Researcher: The target is a DUF3509 domain-containing protein from Pseudomonadaceae, possibly a single domain of it: MAEPLKFTDANTIIKGAFQPMLCAMTAQDQATFNVEVYAPNGTALLQRRIARVDLLDNSLLEAFICDSRARIERATHERLDWQVRYTRAS

The starting antibody Fv, numbered sequentially along each chain, is: VH: QVELVQSGAEVKKPGESLKISCKGSGYTFTDHFLGWVRQAPGKGLEWMGEIYPEDGGAEYSPSFQGQVTISADKSISTAYLQWSSLKASDTAMYYCARIGSGGHYFDYWGQGTLVTVSS VL: DIALTQPASVSGSPGQSITISCTGTSSGDISNRYVSWYQQHPGKAPKLMIYEDSKRPSGVSNRFSGSKSGNTASLTISGLQAEDEADYYCSSFFTVILIWVFGGGTKLTVL

Modeller: All the structures and binding outcomes here are computational estimates, and none has been measured.

Researcher: The first step is light p.Val96Trp, in CDR-L3. How does it fare?

Modeller: It underperforms the start in silico. Valine rests against target Ala44, Leu45 and Gln47, whereas the tryptophan variant has no reliable predicted placement. The large ring may fit that surface poorly. The start remains the incumbent.

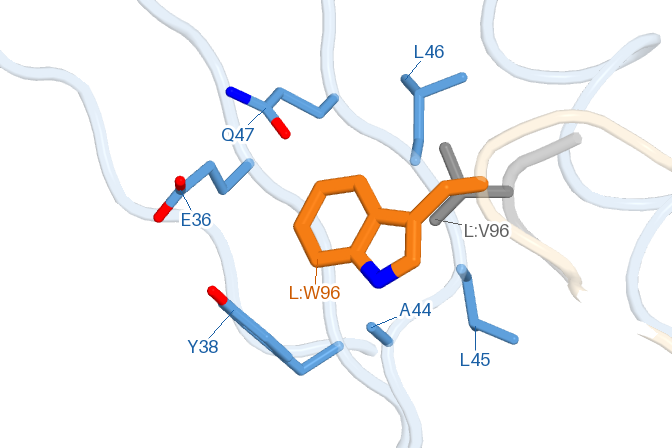
Light p.Val96Trp near target Ala44, Leu45 and Gln47, with the old side chain gray, the new one orange and target residues blue. Dashes in these pictures mark polar contacts in a single prediction; the text follows the consensus of the predictions, so the two can differ.

Researcher: What about light p.Phe93Asn, in the same loop?

Modeller: That is a predicted loss. Phenylalanine lies against target Ala75 and His77, and with asparagine the binding arrangement becomes uncertain. A small polar amide probably cannot replace the ring's broad surface.

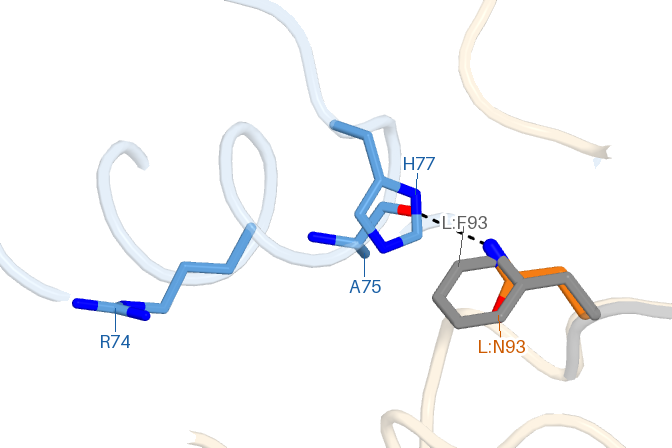
Light p.Phe93Asn beside target Arg74, Ala75 and His77.

Researcher: And heavy p.Glu50Lys, in CDR-H2?

Modeller: It is less likely to bind, by the model. Glutamate touches target His77 and hydrogen-bonds to it. Lysine reverses the charge and cannot accept a hydrogen bond, a plausible cause, though its own contacts are unresolved.

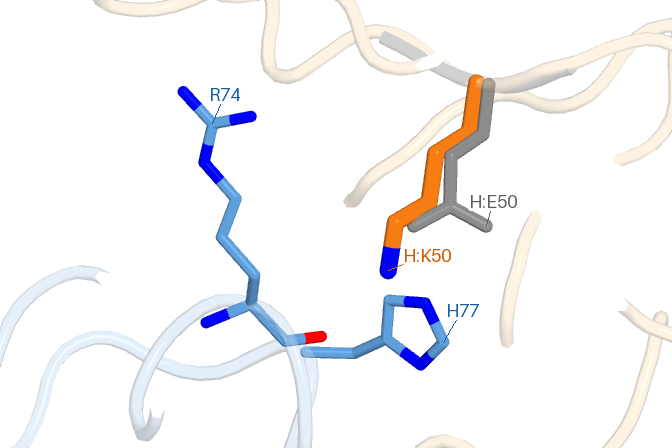
Heavy p.Glu50Lys, overlaid on the earlier design's pose, with target Arg74 and His77.

Researcher: How does heavy p.Ile99Leu do, in CDR-H3?

Modeller: It underperforms in silico. Isoleucine sits against target His77, while the leucine variant cannot be placed with confidence. They are equal in size and both hydrophobic, so the position of the branch seems to matter.

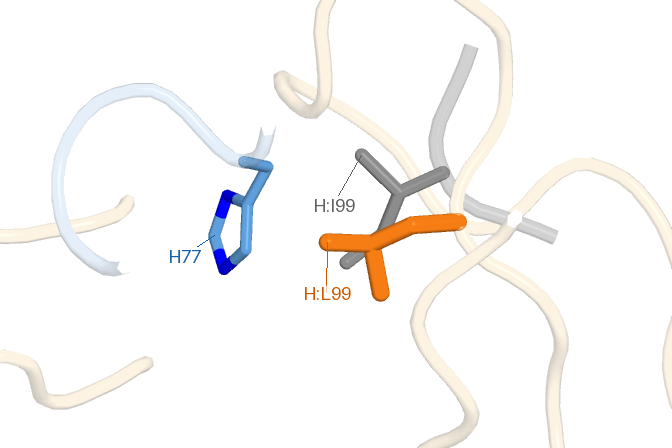
Heavy p.Ile99Leu next to target His77.

Researcher: Further along that loop, what does heavy p.Gly103His do?

Modeller: It brings a large predicted loss. The glycine backbone hydrogen-bonds to target His77, and no dependable complex emerges with histidine. A side chain may obstruct that close approach.

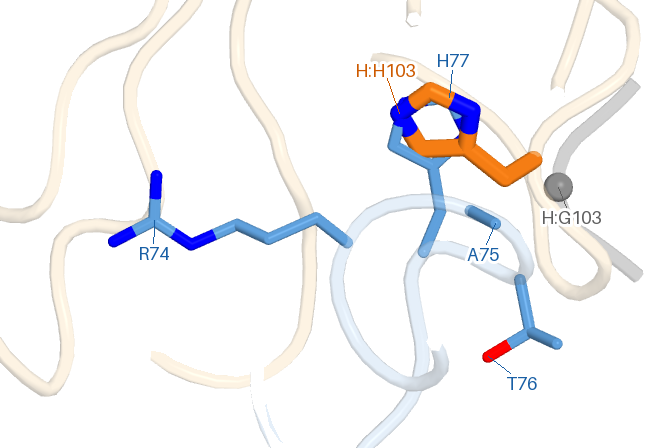
Heavy p.Gly103His, superimposed on the earlier design's pose, with target Arg74 through His77.

Researcher: What happens with heavy p.Gly57Ile, in CDR-H2?

Modeller: The prediction is about level. Glycine only grazes target Arg74, and isoleucine settles against it. There appears to be room for a side chain, but the added contact brings no clear benefit, so the incumbent stays.

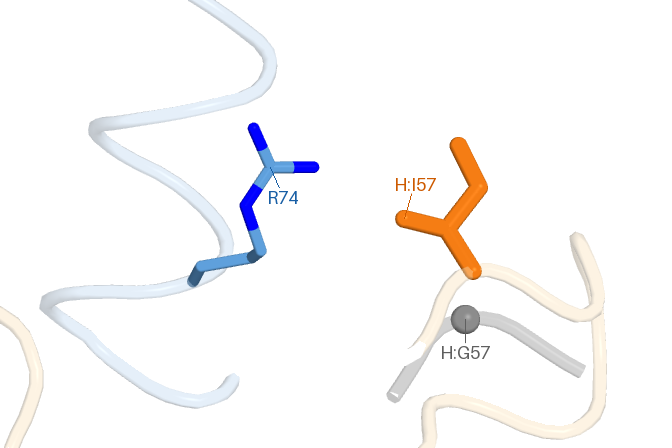
Heavy p.Gly57Ile beside target Arg74.

Researcher: And light p.Phe93Leu?

Modeller: It underperforms badly in silico. The ring's contacts with target Ala75 and His77 give way to an uncertain arrangement. With asparagine also losing, this suggests a need for the flat aromatic shape, beyond hydrophobicity alone.

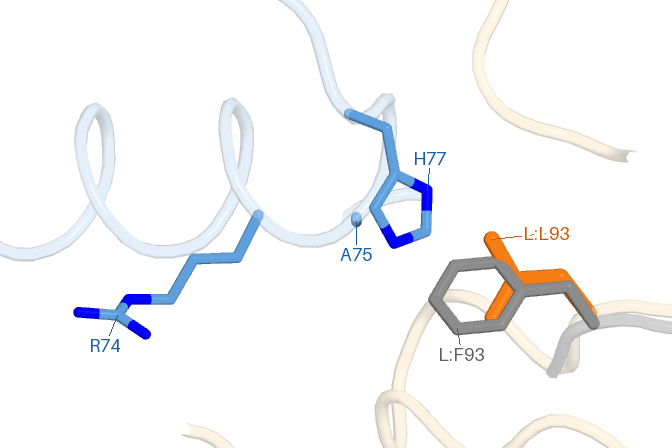
Light p.Phe93Leu with target Arg74, Ala75 and His77.

Researcher: What does heavy p.Gly103Leu give?

Modeller: A large predicted loss. The variant has no trustworthy placement to show whether the backbone bond to target His77 survives. Both a polar ring and an aliphatic branch do poorly here, so glycine's smallness or backbone flexibility probably matters.

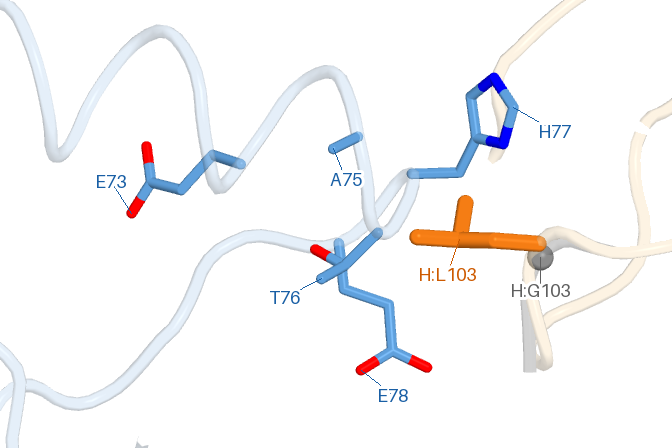
Heavy p.Gly103Leu, overlaid on the earlier design's pose, near target Ala75, Thr76 and His77.

Researcher: How about heavy p.Tyr52Arg, in CDR-H2?

Modeller: It outperforms the incumbent in silico and replaces it. Tyrosine leans on target Arg79, whereas arginine forms a salt bridge with Glu73 on the target's helix. That pairing apparently outweighs bringing another positive charge close to Arg79.

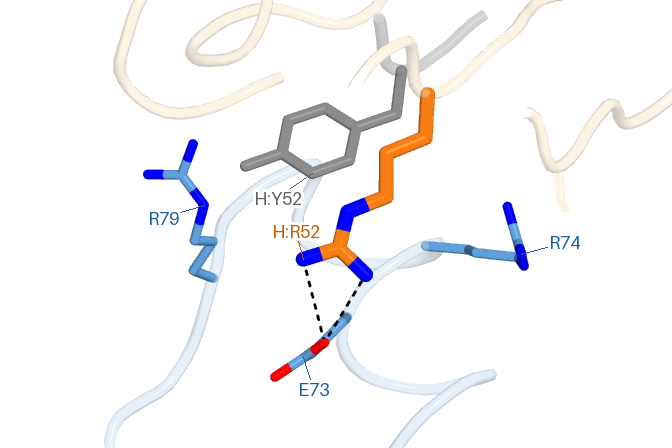
Heavy p.Tyr52Arg among target Glu73, Arg74 and Arg79.

Researcher: On that background, what does heavy p.Gly57Asp do?

Modeller: Predicted binding is essentially unchanged. Aspartate turns glycine's faint contact with target Arg74 into a salt bridge, but heavy Glu59 stops resting against that arginine. The effects may cancel, and glycine is kept.

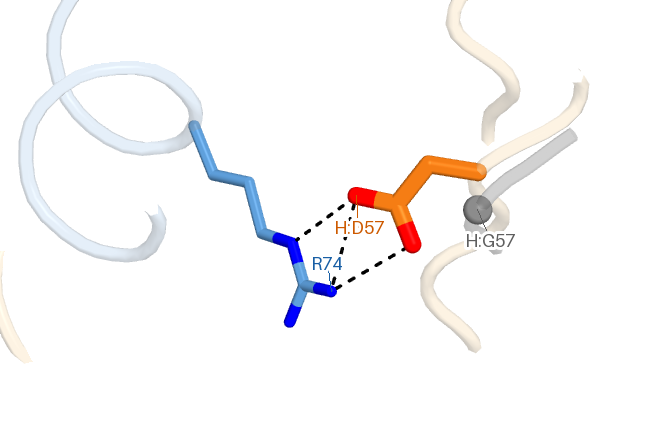
Heavy p.Gly57Asp next to target Arg74.

Researcher: And light p.Leu98His, in CDR-L3?

Modeller: It is far less likely to bind, by the model. Leucine covers target Arg74 and Ala75, while histidine keeps only Arg74. Light Thr95 also loses its hydrogen bond to the target Ala44 backbone, and light Val96 its contact with target Gln47. Leucine's nonpolar fit may help seat the whole loop.

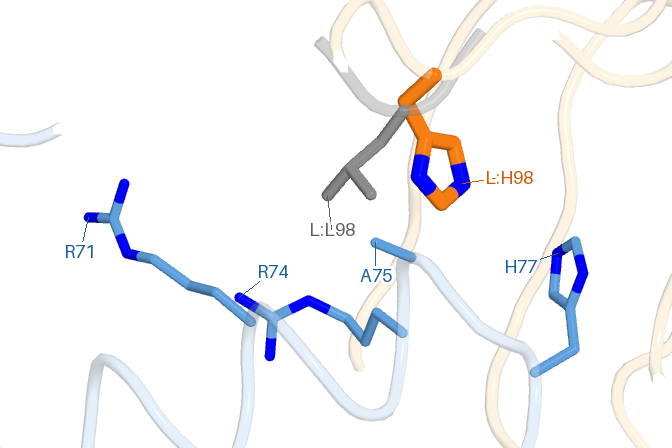
Light p.Leu98His with target Arg71, Arg74, Ala75 and His77.

Researcher: What comes of light p.Val96His?

Modeller: A predicted loss. Histidine retains target Ala44 and Gln47 but lets go of Leu45. Elsewhere, heavy Gly102 switches its backbone hydrogen bond from target Glu78 to His77, heavy His104 bonds to the target Ala75 backbone, and light Thr95 meets target Thr43. These mixed changes do not clearly explain the result, though tryptophan's loss also suggests rings fit poorly here.

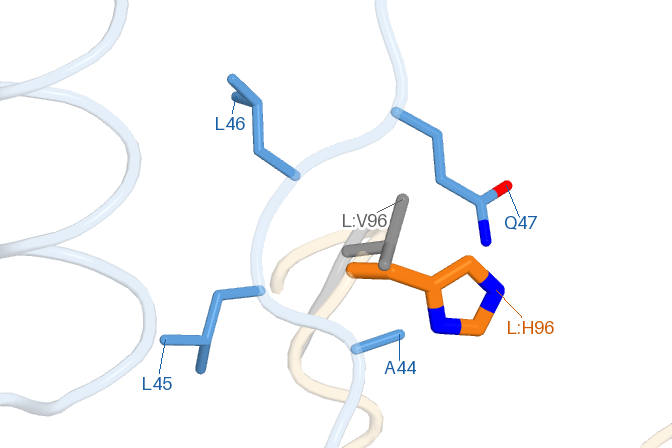
Light p.Val96His beside target Ala44 through Gln47.

Researcher: How does heavy p.Gly100Lys fare, in CDR-H3?

Modeller: It is a predicted gain and becomes the incumbent. Glycine has no consistent target contact, and lysine only brushes target His77, so the benefit is probably indirect, perhaps through loop shape. Heavy Gly102 trades its bond to target Glu78 for a backbone-to-backbone hydrogen bond with His77. Heavy His104 bonds to the target Ala75 backbone and light Leu98 reaches target Arg71, although heavy Glu59 loses its salt bridge to target Arg74.

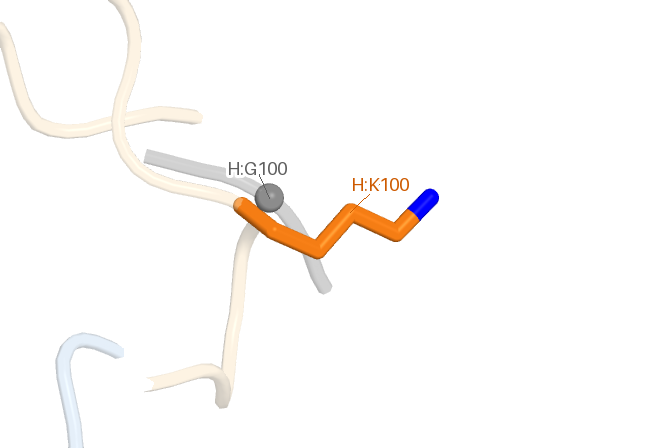
Heavy p.Gly100Lys, with no target residue near enough to draw.

Researcher: With that lysine present, what about heavy p.Gly57Asp again?

Modeller: It roughly ties in silico and is not kept. Glycine's backbone now hydrogen-bonds to target Arg74, and aspartate substitutes a salt bridge. Heavy Asp55 gains a bridge to target Arg79, but heavy Arg52 loses its bridge to target Glu73 and sits near the positive Arg74. The charges seem to change partners without net benefit.

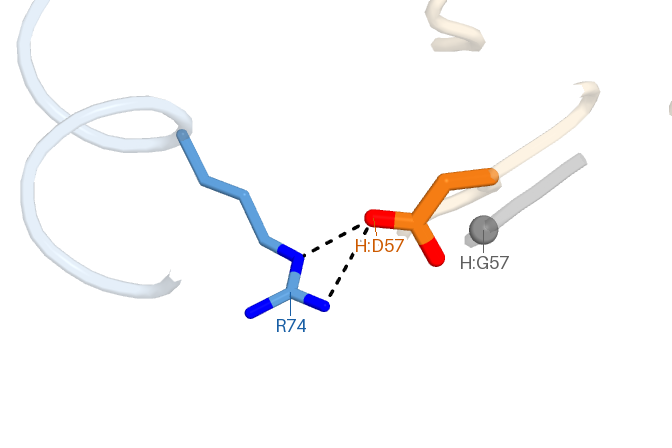
Heavy p.Gly57Asp alongside target Arg74.

Researcher: And heavy p.Phe33Ser, in CDR-H1?

Modeller: This step underperforms in silico. Phenylalanine lies against target Arg74 and His77, while serine scarcely reaches His77. Heavy Glu50 also loses its packing against that histidine. Heavy Glu59 regains its salt bridge to target Arg74, apparently too little to replace the ring.

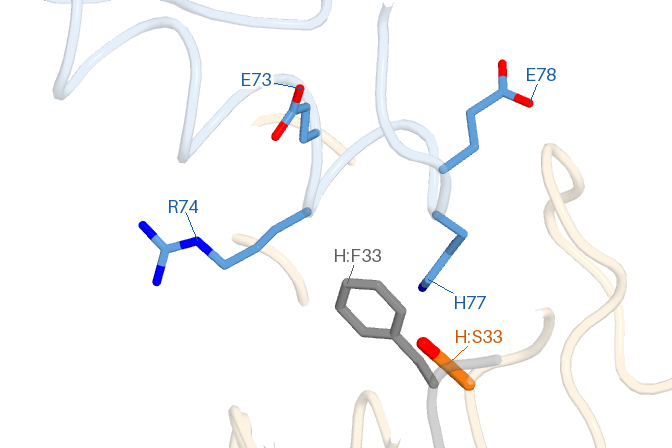
Heavy p.Phe33Ser with target Glu73, Arg74, His77 and Glu78.

Researcher: What does light p.Arg33Asn do, in CDR-L1?

Modeller: It is more likely to bind, by the model, and is carried forward. Arginine makes no persistent target contact, and asparagine just skims target Thr43, so contacts do not explain the gain. Removing a long, positive side chain near the interface might help.

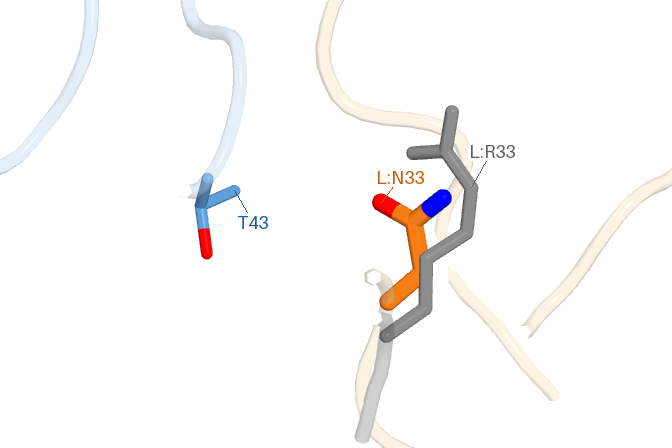
Light p.Arg33Asn near target Thr43.

Researcher: And light p.Val96Gly?

Modeller: The predicted loss is large. In the incumbent, valine touches target Ala44 and Gln47, and its backbone hydrogen-bonds to target Arg71. Glycine holds none of these, and light Leu98 loses Arg71 too. Together with tryptophan and histidine, this points to a need for a compact, branched side chain.

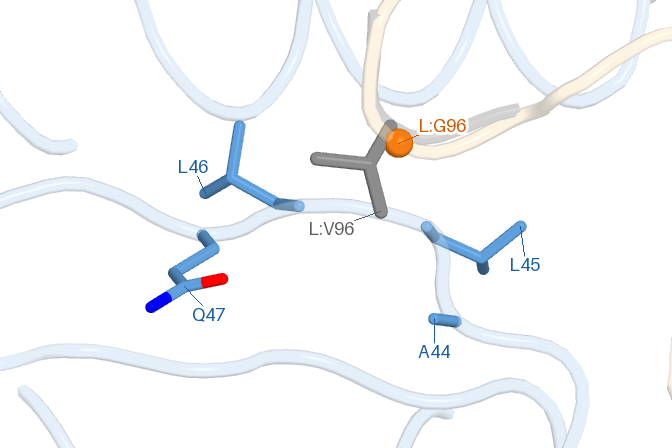
Light p.Val96Gly beside target Ala44 through Gln47.

Researcher: Which design ranks highest overall?

Modeller: The one carrying three mutations: heavy p.Tyr52Arg, heavy p.Gly100Lys and light p.Arg33Asn. It far outperforms the start in silico, with moderate confidence in its predicted interface. Its sequence is: VH: QVELVQSGAEVKKPGESLKISCKGSGYTFTDHFLGWVRQAPGKGLEWMGEIRPEDGGAEYSPSFQGQVTISADKSISTAYLQWSSLKASDTAMYYCARIKSGGHYFDYWGQGTLVTVSS VL: DIALTQPASVSGSPGQSITISCTGTSSGDISNNYVSWYQQHPGKAPKLMIYEDSKRPSGVSNRFSGSKSGNTASLTISGLQAEDEADYYCSSFFTVILIWVFGGGTKLTVL

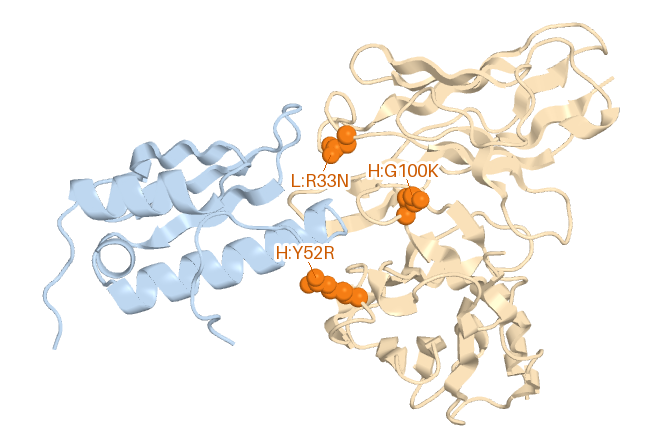
The whole final complex, with the target pale blue, the binder pale orange and side chains that differ from the start as orange spheres.

Researcher: What does this target want from a binder?

Modeller: The predictions favor a close enclosure of His77, on a target loop, and the nearby helical Arg74 and Ala75. That means aromatic rings at heavy 33 and light 93, isoleucine at heavy 99, a hydrogen-bonding glutamate at heavy 50 and glycine at heavy 103. Light Trp100 also lines the site but is untested. Alongside, they favor compact valine at light 96, against target Ala44 and Gln47, and nonpolar leucine at light 98, against the helix.

Among the charged contacts, the predictions prefer arginine at heavy 52, facing target Glu73, while the untested heavy Glu54 and Asp55 pair with target Arg79 and Arg74. Lysine at heavy 100 and asparagine at light 33 are favored despite little direct contact, and heavy 57 tolerates isoleucine or aspartate without gain. The model argues against adding bulk at heavy 103, reversing the charge at heavy 50, removing either phenylalanine ring, or swapping the aliphatic side chains of CDR-L3 for rings or, at light 96, glycine.